# Mutating a nanobody against a DUF4258 domain-containing protein

The target was a DUF4258 domain-containing protein from Chitinophaga caeni, and the binder was a nanobody (VHH).

Target sequence, possibly one domain of the protein: MKIIIMSIVVITCLNSGLYSQSMVQQQRIARKMMDTLGLTREKMKRIYNVNISLQELKYEARRQHTNIDSIQVLFQSIENRRDSLYRIIIADSVLFSTYKRKKVQLVSIE

Starting nanobody: QVQLQESGGGLVQAGGSLRLSCAASAAIFSDYDMGWYRQAPGKERAAAAAASLGAGTIAADSVKGRFTISRDNAKNTVYLQMNSLKPEDTAVYYCAAFNIDFVLTAYWGQGTQVTVSS

Predicted complex (target, then binder):
């Protein structure tokens, strides 16, 4: 049952472009963070796994809410959680501060 | 350097229509969600509508059915069509280039005044 439901969601997201854009974007973010911050490949993989998990929460929030005010409140809480998880993974206060300062560029599509 | 340029604001009677335009550089337009925020007197700036890179749109409940956002990728321009305007829509409207998923604004326009008279 779950495998069938996951397959249907994946196909729908790929057809709409949302799922494929998200996966490509999340991998790009993790690689840009590794390159910019000098992270190990292992830390980059952990960042990618966080990125995918949090993006699934954002997809669910978009399915449940249709107004931009609610979406931004929910997404801000998810971003606060990202910062907590990233602080643990990066494990370096200077590098974490650098990530926060450069976040706009790091998460851009480019 | 001007990175987002709004136009189309003005004075309009209640029930009327107005179309805002926001031109952006190709680099900004290709990299960001585009949208419109508004700030009424004495209120905080709030999102009105957004058009994502993935072709979806989302709006505030207060403007749904009345405001339509669209992108013209060939002209690197986003439009806000505002119909059935009400006095409470009076605000400065700001174009923004932002990342809706990460709740980050990269660029703001300078703003254009919209005034809806009764």
């Amino acid at each position: 049952m779950k495998i069938i439901i996951m397959s249907i969601v994946v196909i729908t997201c790929l057809n709409s472009g949302l799922y494929s854009q998200s996966m490509v974007q999340q991998q790009r973010i993790a690689r840009k963070m590794m390159d910019t911050l000098g992270l190990t490949r292992e830390k980059m993989k952990r960042i990618y796994n966080v990125n995918i998990s949090l993006q699934e929460l954002k997809y669910e929030a978009r399915r449940q809410h249709t107004n931009i005010d609610s979406i931004q409140v929910l997404f801000q809480s998810i971003e606060n959680r990202r910062d907590s998880l990233y602080r643990i993974i990066i494990a370096d206060s200077v590098l974490f501060s650098t990530y926060k300062r450069k976040k706009v560029q790091l998460v851009s599509i480019e | 350097q001007v990175q987002l340029q709004e136009s189309g604001g003005g004075l309009v009677q209640a029930g009327g229509s107005l179309r805002l335009s926001c031109a952006a550089s190709a680099a900004i337009f290709s990299d960001y969600d585009m949208g419109w925020y508004r700030q009424a007197p004495g209120k905080e700036r709030a999102a009105a509508a957004a058009a994502s890179l993935g072709a979806g749109t989302i709006a505030a409940d207060s403007v749904k059915g009345r405001f339509t956002i669209s992108r013209d990728n060939a002209k690197n321009t986003v439009y806000l069509q505002m119909n059935s305007l009400k006095p409470e829509d009076t605000a400065v409207y700001y174009c923004a280039a932002f990342n809706i998923d990460f709740v980050l604004t990269a660029y703001w326009g300078q703003g254009t005044q919209v005034t809806v008279s009764s």

Residues are numbered sequentially along each chain, not by an antibody scheme. Nothing was measured in an assay: all structures and effects on binding were predicted by a model.

## The site

The site combined helical surface with loops around target T66 and I109. In the nanobody's CDR3, F102 lay against target I29, E79, R82 and V107, V103 against target F75 and Q76, and L104 against target K103 and V104. Binder D101 formed a salt bridge with target R62 and a backbone hydrogen bond to target K58.

Nearby, target I68 met binder A47, I58 and I100 and shared a backbone hydrogen bond with binder A59. Binder I58 also touched target T66, N67 and I71. From the framework, Y37 hydrogen-bonded to target Q72 and K64 to target T66, while D61 rested on target N67. Binder D31 and L53 reached target E110 and I109, respectively.

Each candidate was built on the best design so far, the incumbent, and compared with it.

## T105D

T105D, in CDR3, made the modelled interaction much weaker. The threonine had no steady target contact, yet with aspartate the nanobody could not be placed with confidence. The contacts did not explain this, although a new charge might have disturbed the loop.

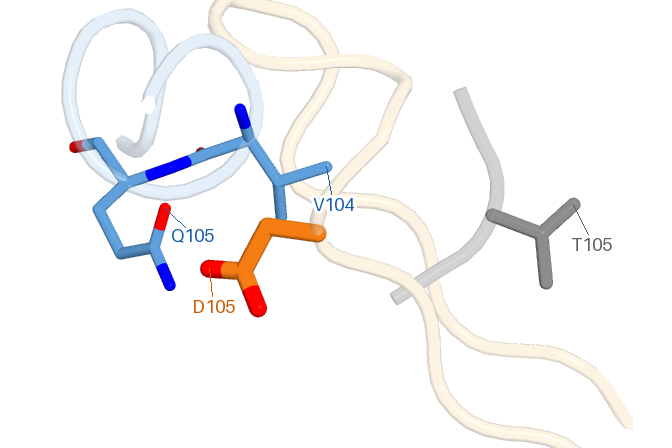
T105D overlaid on the earlier pose near target V104 and Q105, with the old side chain gray, the new one orange and target residues blue. The close-ups each come from a single predicted structure, whose polar contacts are dashed; the text goes by what most predictions agree on, which may be fewer bonds.

## L53Y

With L53Y in CDR2, predicted affinity was much lower. Leucine had rested against target I109, whereas the tyrosine candidate had no reliable binding pose. A rigid aromatic ring may have been hard to accommodate there.

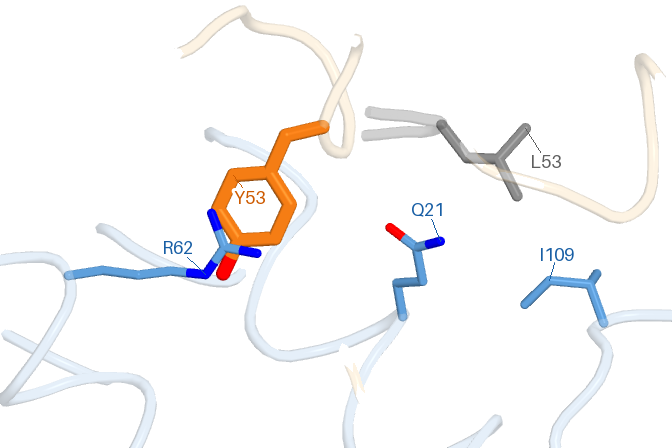
L53Y overlaid on the earlier pose, with target Q21, R62 and I109.

## I100T

The CDR3 mutation I100T came out far behind in the prediction. Isoleucine had made a hydrophobic contact with target I68, and threonine left the complex uncertain. Both branch at the beta carbon, but threonine is smaller and polar, suggesting that the position needed nonpolar bulk.

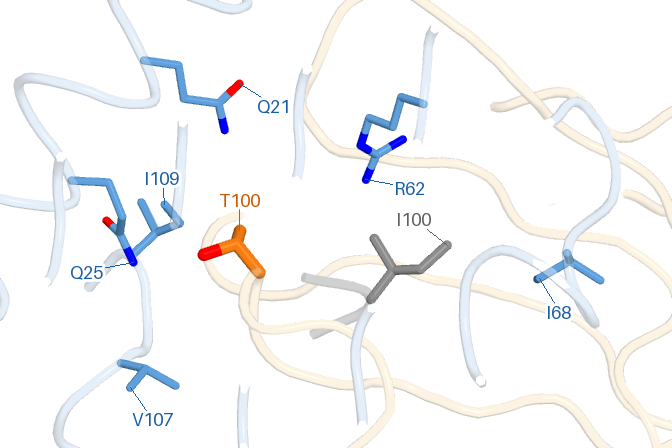
I100T overlaid on the earlier pose, with target residues including R62, I68 and V107.

## S52L

The CDR2 mutation S52L came out ahead in the prediction and gave a new incumbent. Serine had no consistent partner, and leucine only grazed target R62. Elsewhere, binder F102 gained contact with target K103, while binder L53 eased away from target I109. With so little direct contact, the benefit may have come from a shift in how the loops sat.

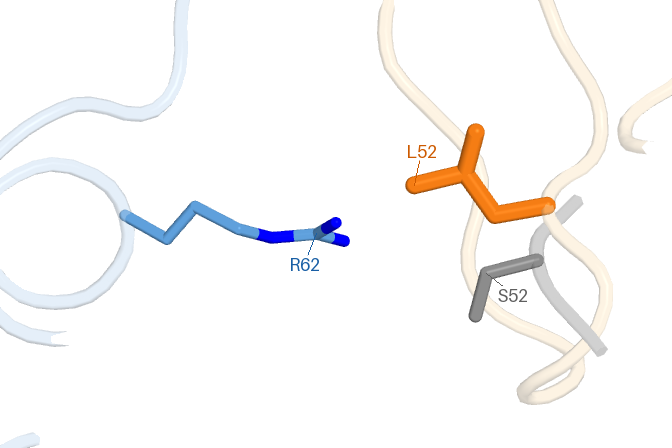
S52L beside target R62.

## A106R

A106R, in CDR3, was computed to be unfavorable. Alanine and arginine alike only brushed target V104, but binder I100 lost its packing against target I68, and binder F102 against target K103. The long, charged side chain seemed to unsettle its neighbors without finding a partner of its own.

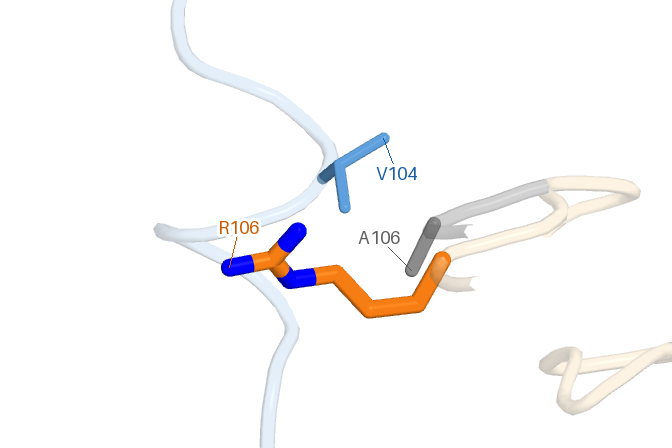
A106R beside target V104.

## I100L

With I100L the modelled interaction got stronger, and the mutation joined S52L in the incumbent. Isoleucine had by then been touching target I68 and I71; leucine lay against target I71, Q72 and F75. Moving the branch one carbon outward preserved size and hydrophobicity, and apparently fitted this helical face better.

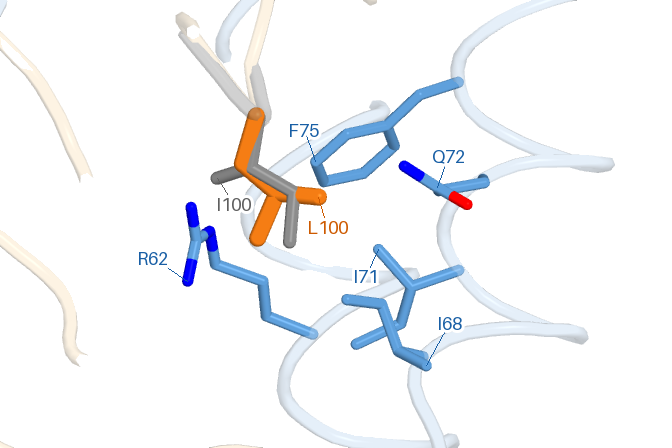
I100L among target R62, I68, I71, Q72 and F75.

## F102G

The F102G candidate was expected to be a much weaker binder. The phenyl ring had sat among target I29, E79, R82, K103 and V107, and no convincing pose remained without it. Such a ring can pack against both aliphatic residues and the carbon stems of charged ones. Glycine removed that surface and probably loosened CDR3 too.

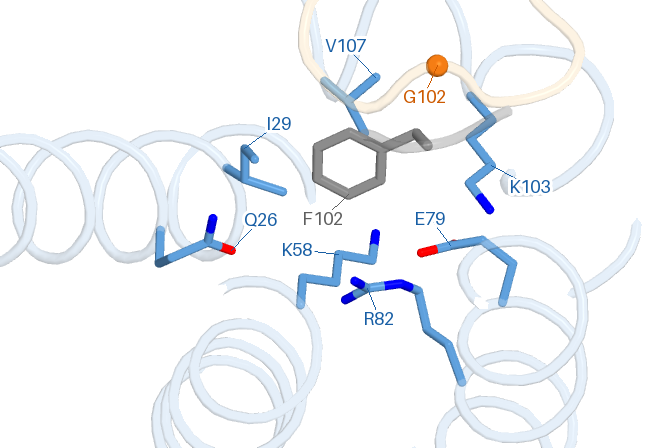
F102G with target residues including I29, E79, R82, K103 and V107.

## L104Y

L104Y lowered predicted affinity. Leucine had contacted target K103 and V104, and tyrosine kept only the latter. Binder F102 also lost target K103, and binder D61 and K64 drew away from target N67. These distant losses suggested that the ring shifted the nanobody as a whole.

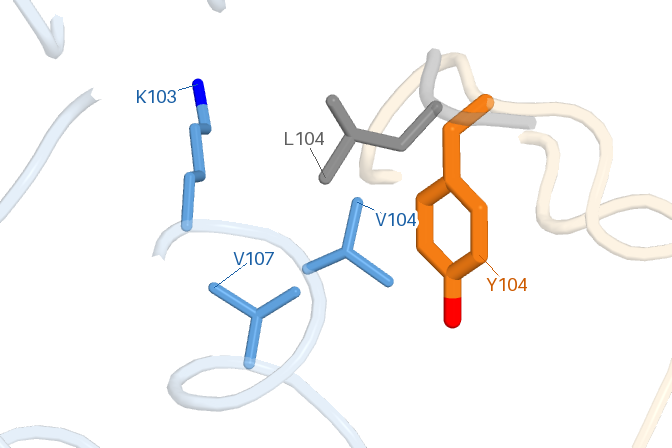
L104Y beside target K103, V104 and V107.

## F102S

F102S was computed to be strongly unfavorable. The ring's contacts, including target I29, R82 and V107, gave way to an ill-defined complex. Serine lacks glycine's backbone freedom, so the shared outcome pointed to the missing ring more than to flexibility.

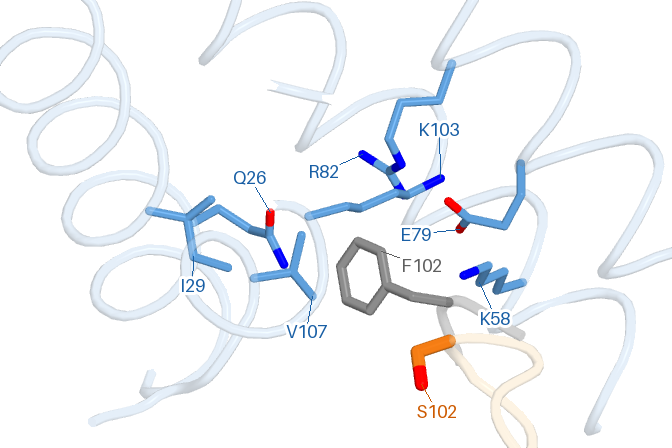
F102S with target residues including I29, R82 and V107.

## L104M

The L104M candidate came out behind in the prediction. Methionine touched target K103 and V104 just as leucine had, so the contacts offered no explanation. Leucine's compact, branched shape may have fitted better than a flexible chain.

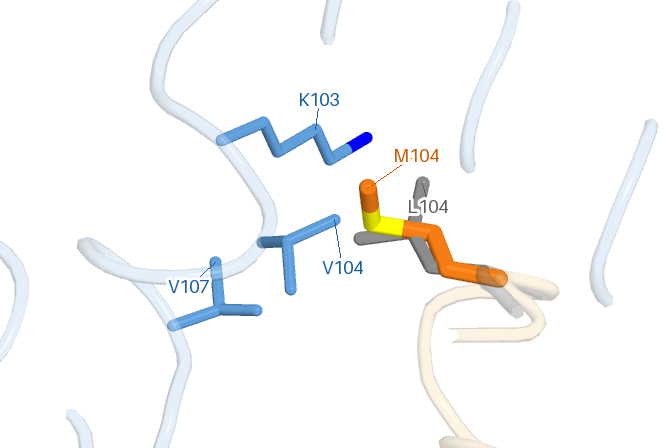
L104M beside target K103, V104 and V107.

## I58V/D101N/V103S

Together, I58V/D101N/V103S made the modelled interaction much weaker, leaving no dependable pose. Valine shortened a side chain lying on target I68 and I71, asparagine removed the charge paired with target R62, and serine replaced nonpolar surface facing target F75 and Q76. Their separate effects could not be told apart.

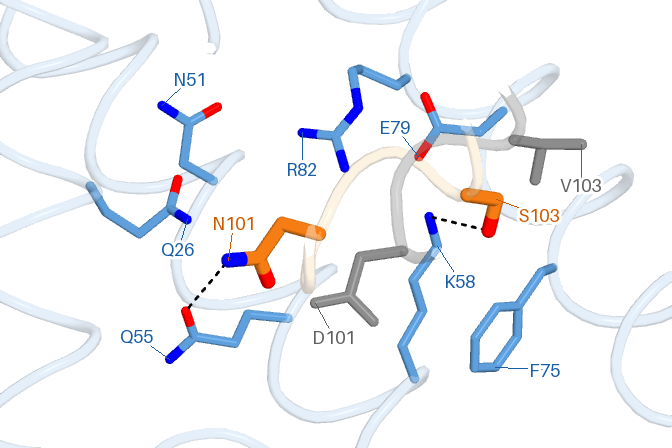
D101N and V103S with target residues including Q55, K58 and F75.

## D31N

D31N, in CDR1, left predicted affinity about the same and was not carried forward. Both aspartate and asparagine merely skimmed target I109 and E110, so charge seemed to matter little at this edge of the site.

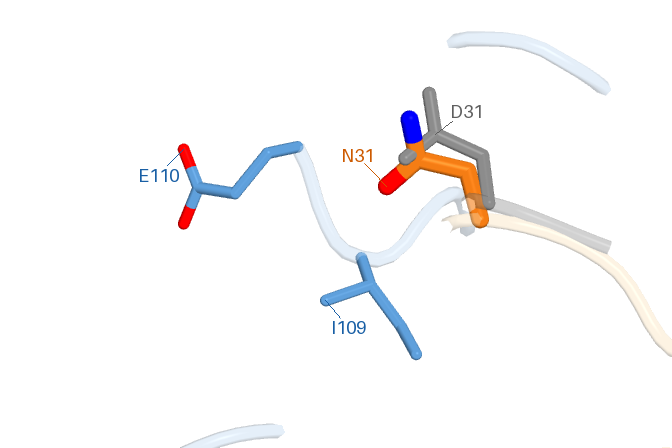
D31N beside target I109 and E110.

## A59S/N99D/F102Y

The candidate A59S/N99D/F102Y was expected to be a weaker binder. Binder position 59 kept its backbone hydrogen bond with target I68, and position 99 still only grazed target V107. The tyrosine hydrogen-bonded to target Q26 and retained target R82, K103 and V107, but lost I29 and E79. Binder K64 also lost target N67. The new bond may not have repaid the lost packing, though no mutation was tested alone.

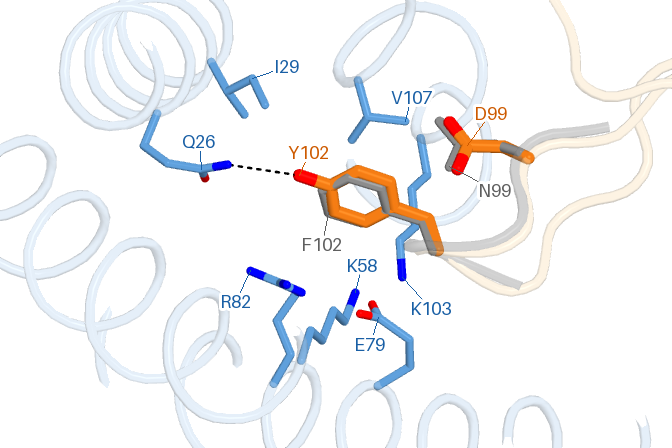
F102Y and N99D with target residues including Q26, I29, R82 and V107.

## I58L/N99G/F102G

Predicted affinity fell sharply with I58L/N99G/F102G. Binder I58 had lain along target T66, N67, I68 and I71, N99 had brushed target V107, and F102 had packed broadly; the candidate had no well-defined placement. F102G alone had already caused a large predicted loss, so little could be learned about its companions.

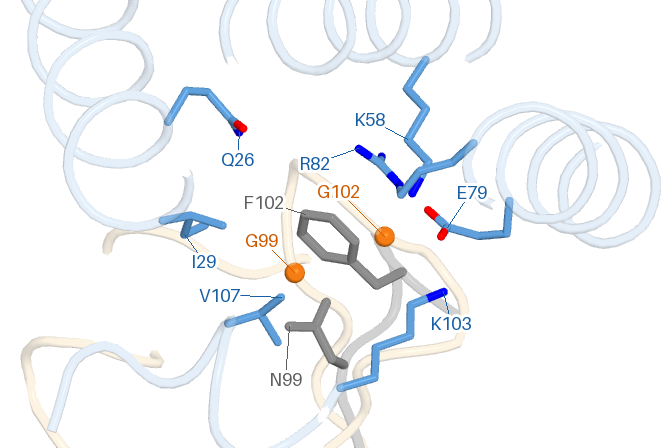
F102G and N99G with target residues including I29, R82, K103 and V107.

## D31T/V103F/L104T

D31T/V103F/L104T came out far behind in the prediction, without a trustworthy pose. Binder D31 had been peripheral, whereas V103 had met target F75 and Q76, and L104 had met target K103 and V104. Crowding by phenylalanine or reduced nonpolar contact from T104 was plausible, but neither was isolated.

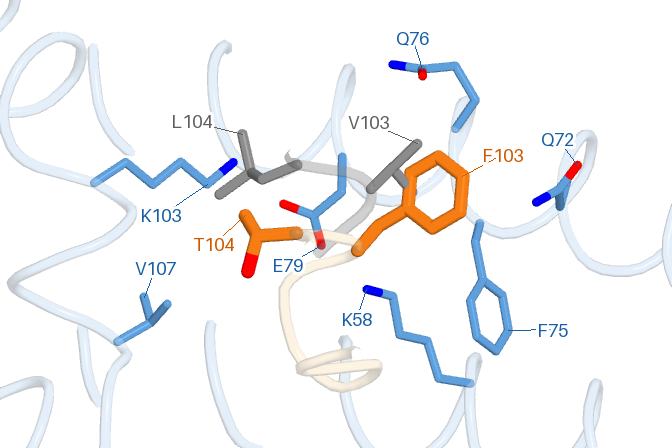
V103F and L104T with target residues including F75, Q76, K103 and V107.

## L104S

With L104S the modelled interaction got much weaker. Leucine had covered target K103 and V104, while serine left the binding mode unresolved. Tyrosine and methionine had cost less, suggesting that nonpolar bulk mattered most here and that shape refined the fit.

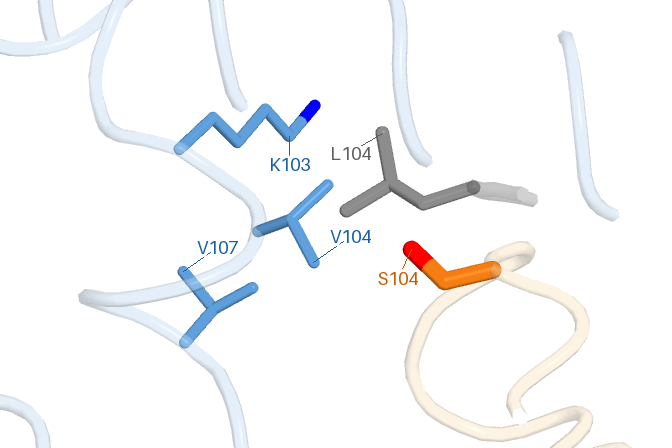
L104S beside target K103, V104 and V107.

## N99R/L100E/D101V

N99R/L100E/D101V was computed to be highly unfavorable, and no clear pose emerged. Arginine added charge near target V107, glutamate replaced the leucine against target I71, Q72 and F75, and valine could not form the salt bridge to target R62. Burying a carboxylate on a largely nonpolar patch was a likely cost, but the combination could not establish that.

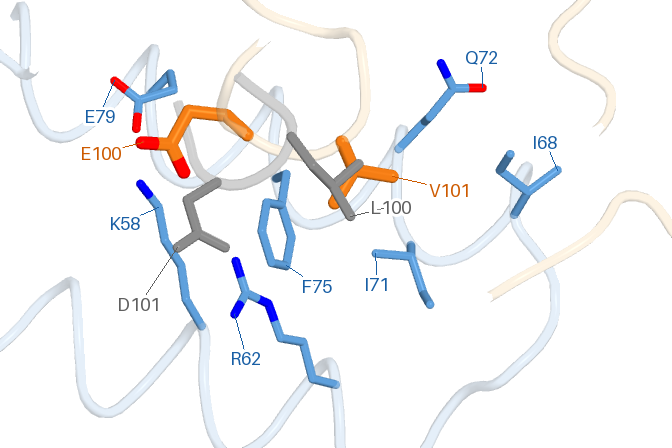
L100E and D101V with target residues including K58, R62, I71 and F75.

## L53R

L53R came out roughly level in the prediction, and the incumbent stayed. Leucine now made only glancing contact with target I109, while arginine packed against it, with no evident benefit. Tolerance of a long, flexible chain suggested that tyrosine's difficulty had been shape more than size.

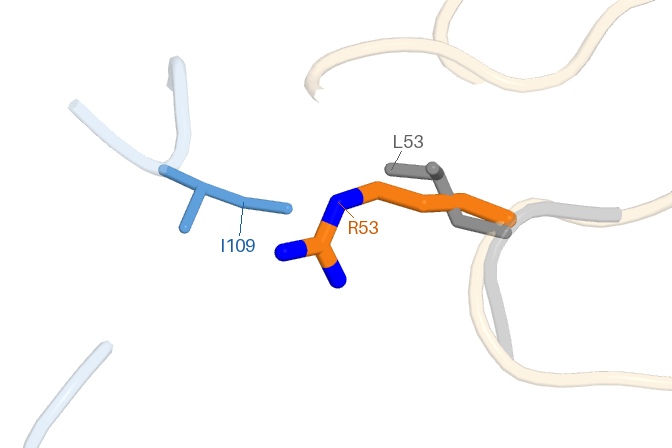
L53R beside target I109.

## G54D/I58L/D101N

G54D/I58L/D101N raised predicted affinity and became the incumbent. In CDR2, G54 had lacked a steady contact and D54 just reached target L18, while L58 kept target I68 and I71 but gave up T66 and N67. In CDR3, N101 retained the backbone hydrogen bond to target K58 and exchanged the salt bridge with target R62 for a hydrogen bond to target Q55.

A neutral amide costs less to remove from water than a carboxylate, which may have helped, but no single mutation could take the credit. I58L and D101N had each appeared in a candidate predicted to be much weaker, so a poor combination did not rule out its parts.

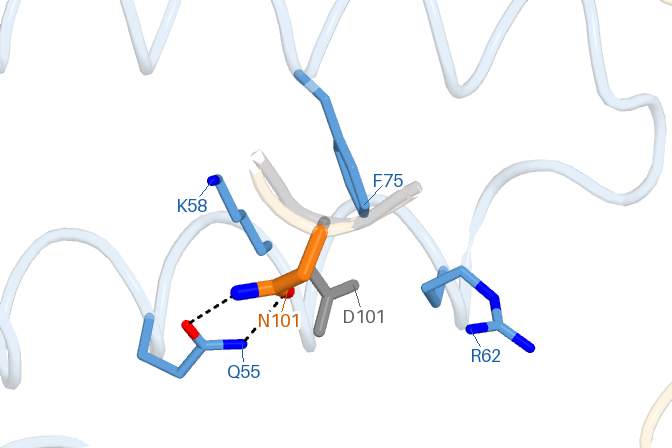
D101N among target Q55, K58, R62 and F75.

## The resulting design

The best design carried S52L/G54D/I58L/I100L/D101N. It was expected to be a much stronger binder than the starting nanobody, and its interface was predicted with confidence.

Its sequence: QVQLQESGGGLVQAGGSLRLSCAASAAIFSDYDMGWYRQAPGKERAAAAAALLDAGTLAADSVKGRFTISRDNAKNTVYLQMNSLKPEDTAVYYCAAFNLNFVLTAYWGQGTQVTVSS

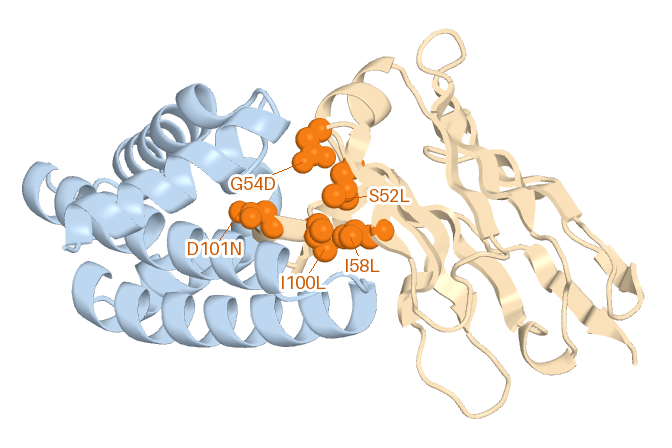
The whole final complex, with the target pale blue, the binder pale orange and side chains that differ from the start as orange spheres.

## What this target wants from a binder

The predictions favored a largely hydrophobic CDR3. Leucine suited binder position 100, against target I71 and F75, and phenylalanine suited 102, against target I29, R82, K103 and V107. Leucine at binder 104, facing target K103 and V104, outperformed every replacement tried. Binder V103 lay on target F75 and Q76, though it was varied only in combinations. The best design needed no charge at binder 101, where asparagine hydrogen-bonded to target Q55 and, through the backbone, to target K58.

Around target I68, the favored arrangement used nonpolar contacts from binder A47 and L58 and a backbone hydrogen bond from A59. Binder Y37, D61 and K64 met target Q72, N67 and T66 but were never mutated. Leucine was preferred to serine at binder 52, while D31N and L53R made little difference.

The predictions argued most strongly against small or polar replacements at binder 100, 102 and 104, tyrosine at 53 and aspartate at 105, and less strongly against arginine at 106. Even positions with little direct contact were not necessarily free to change.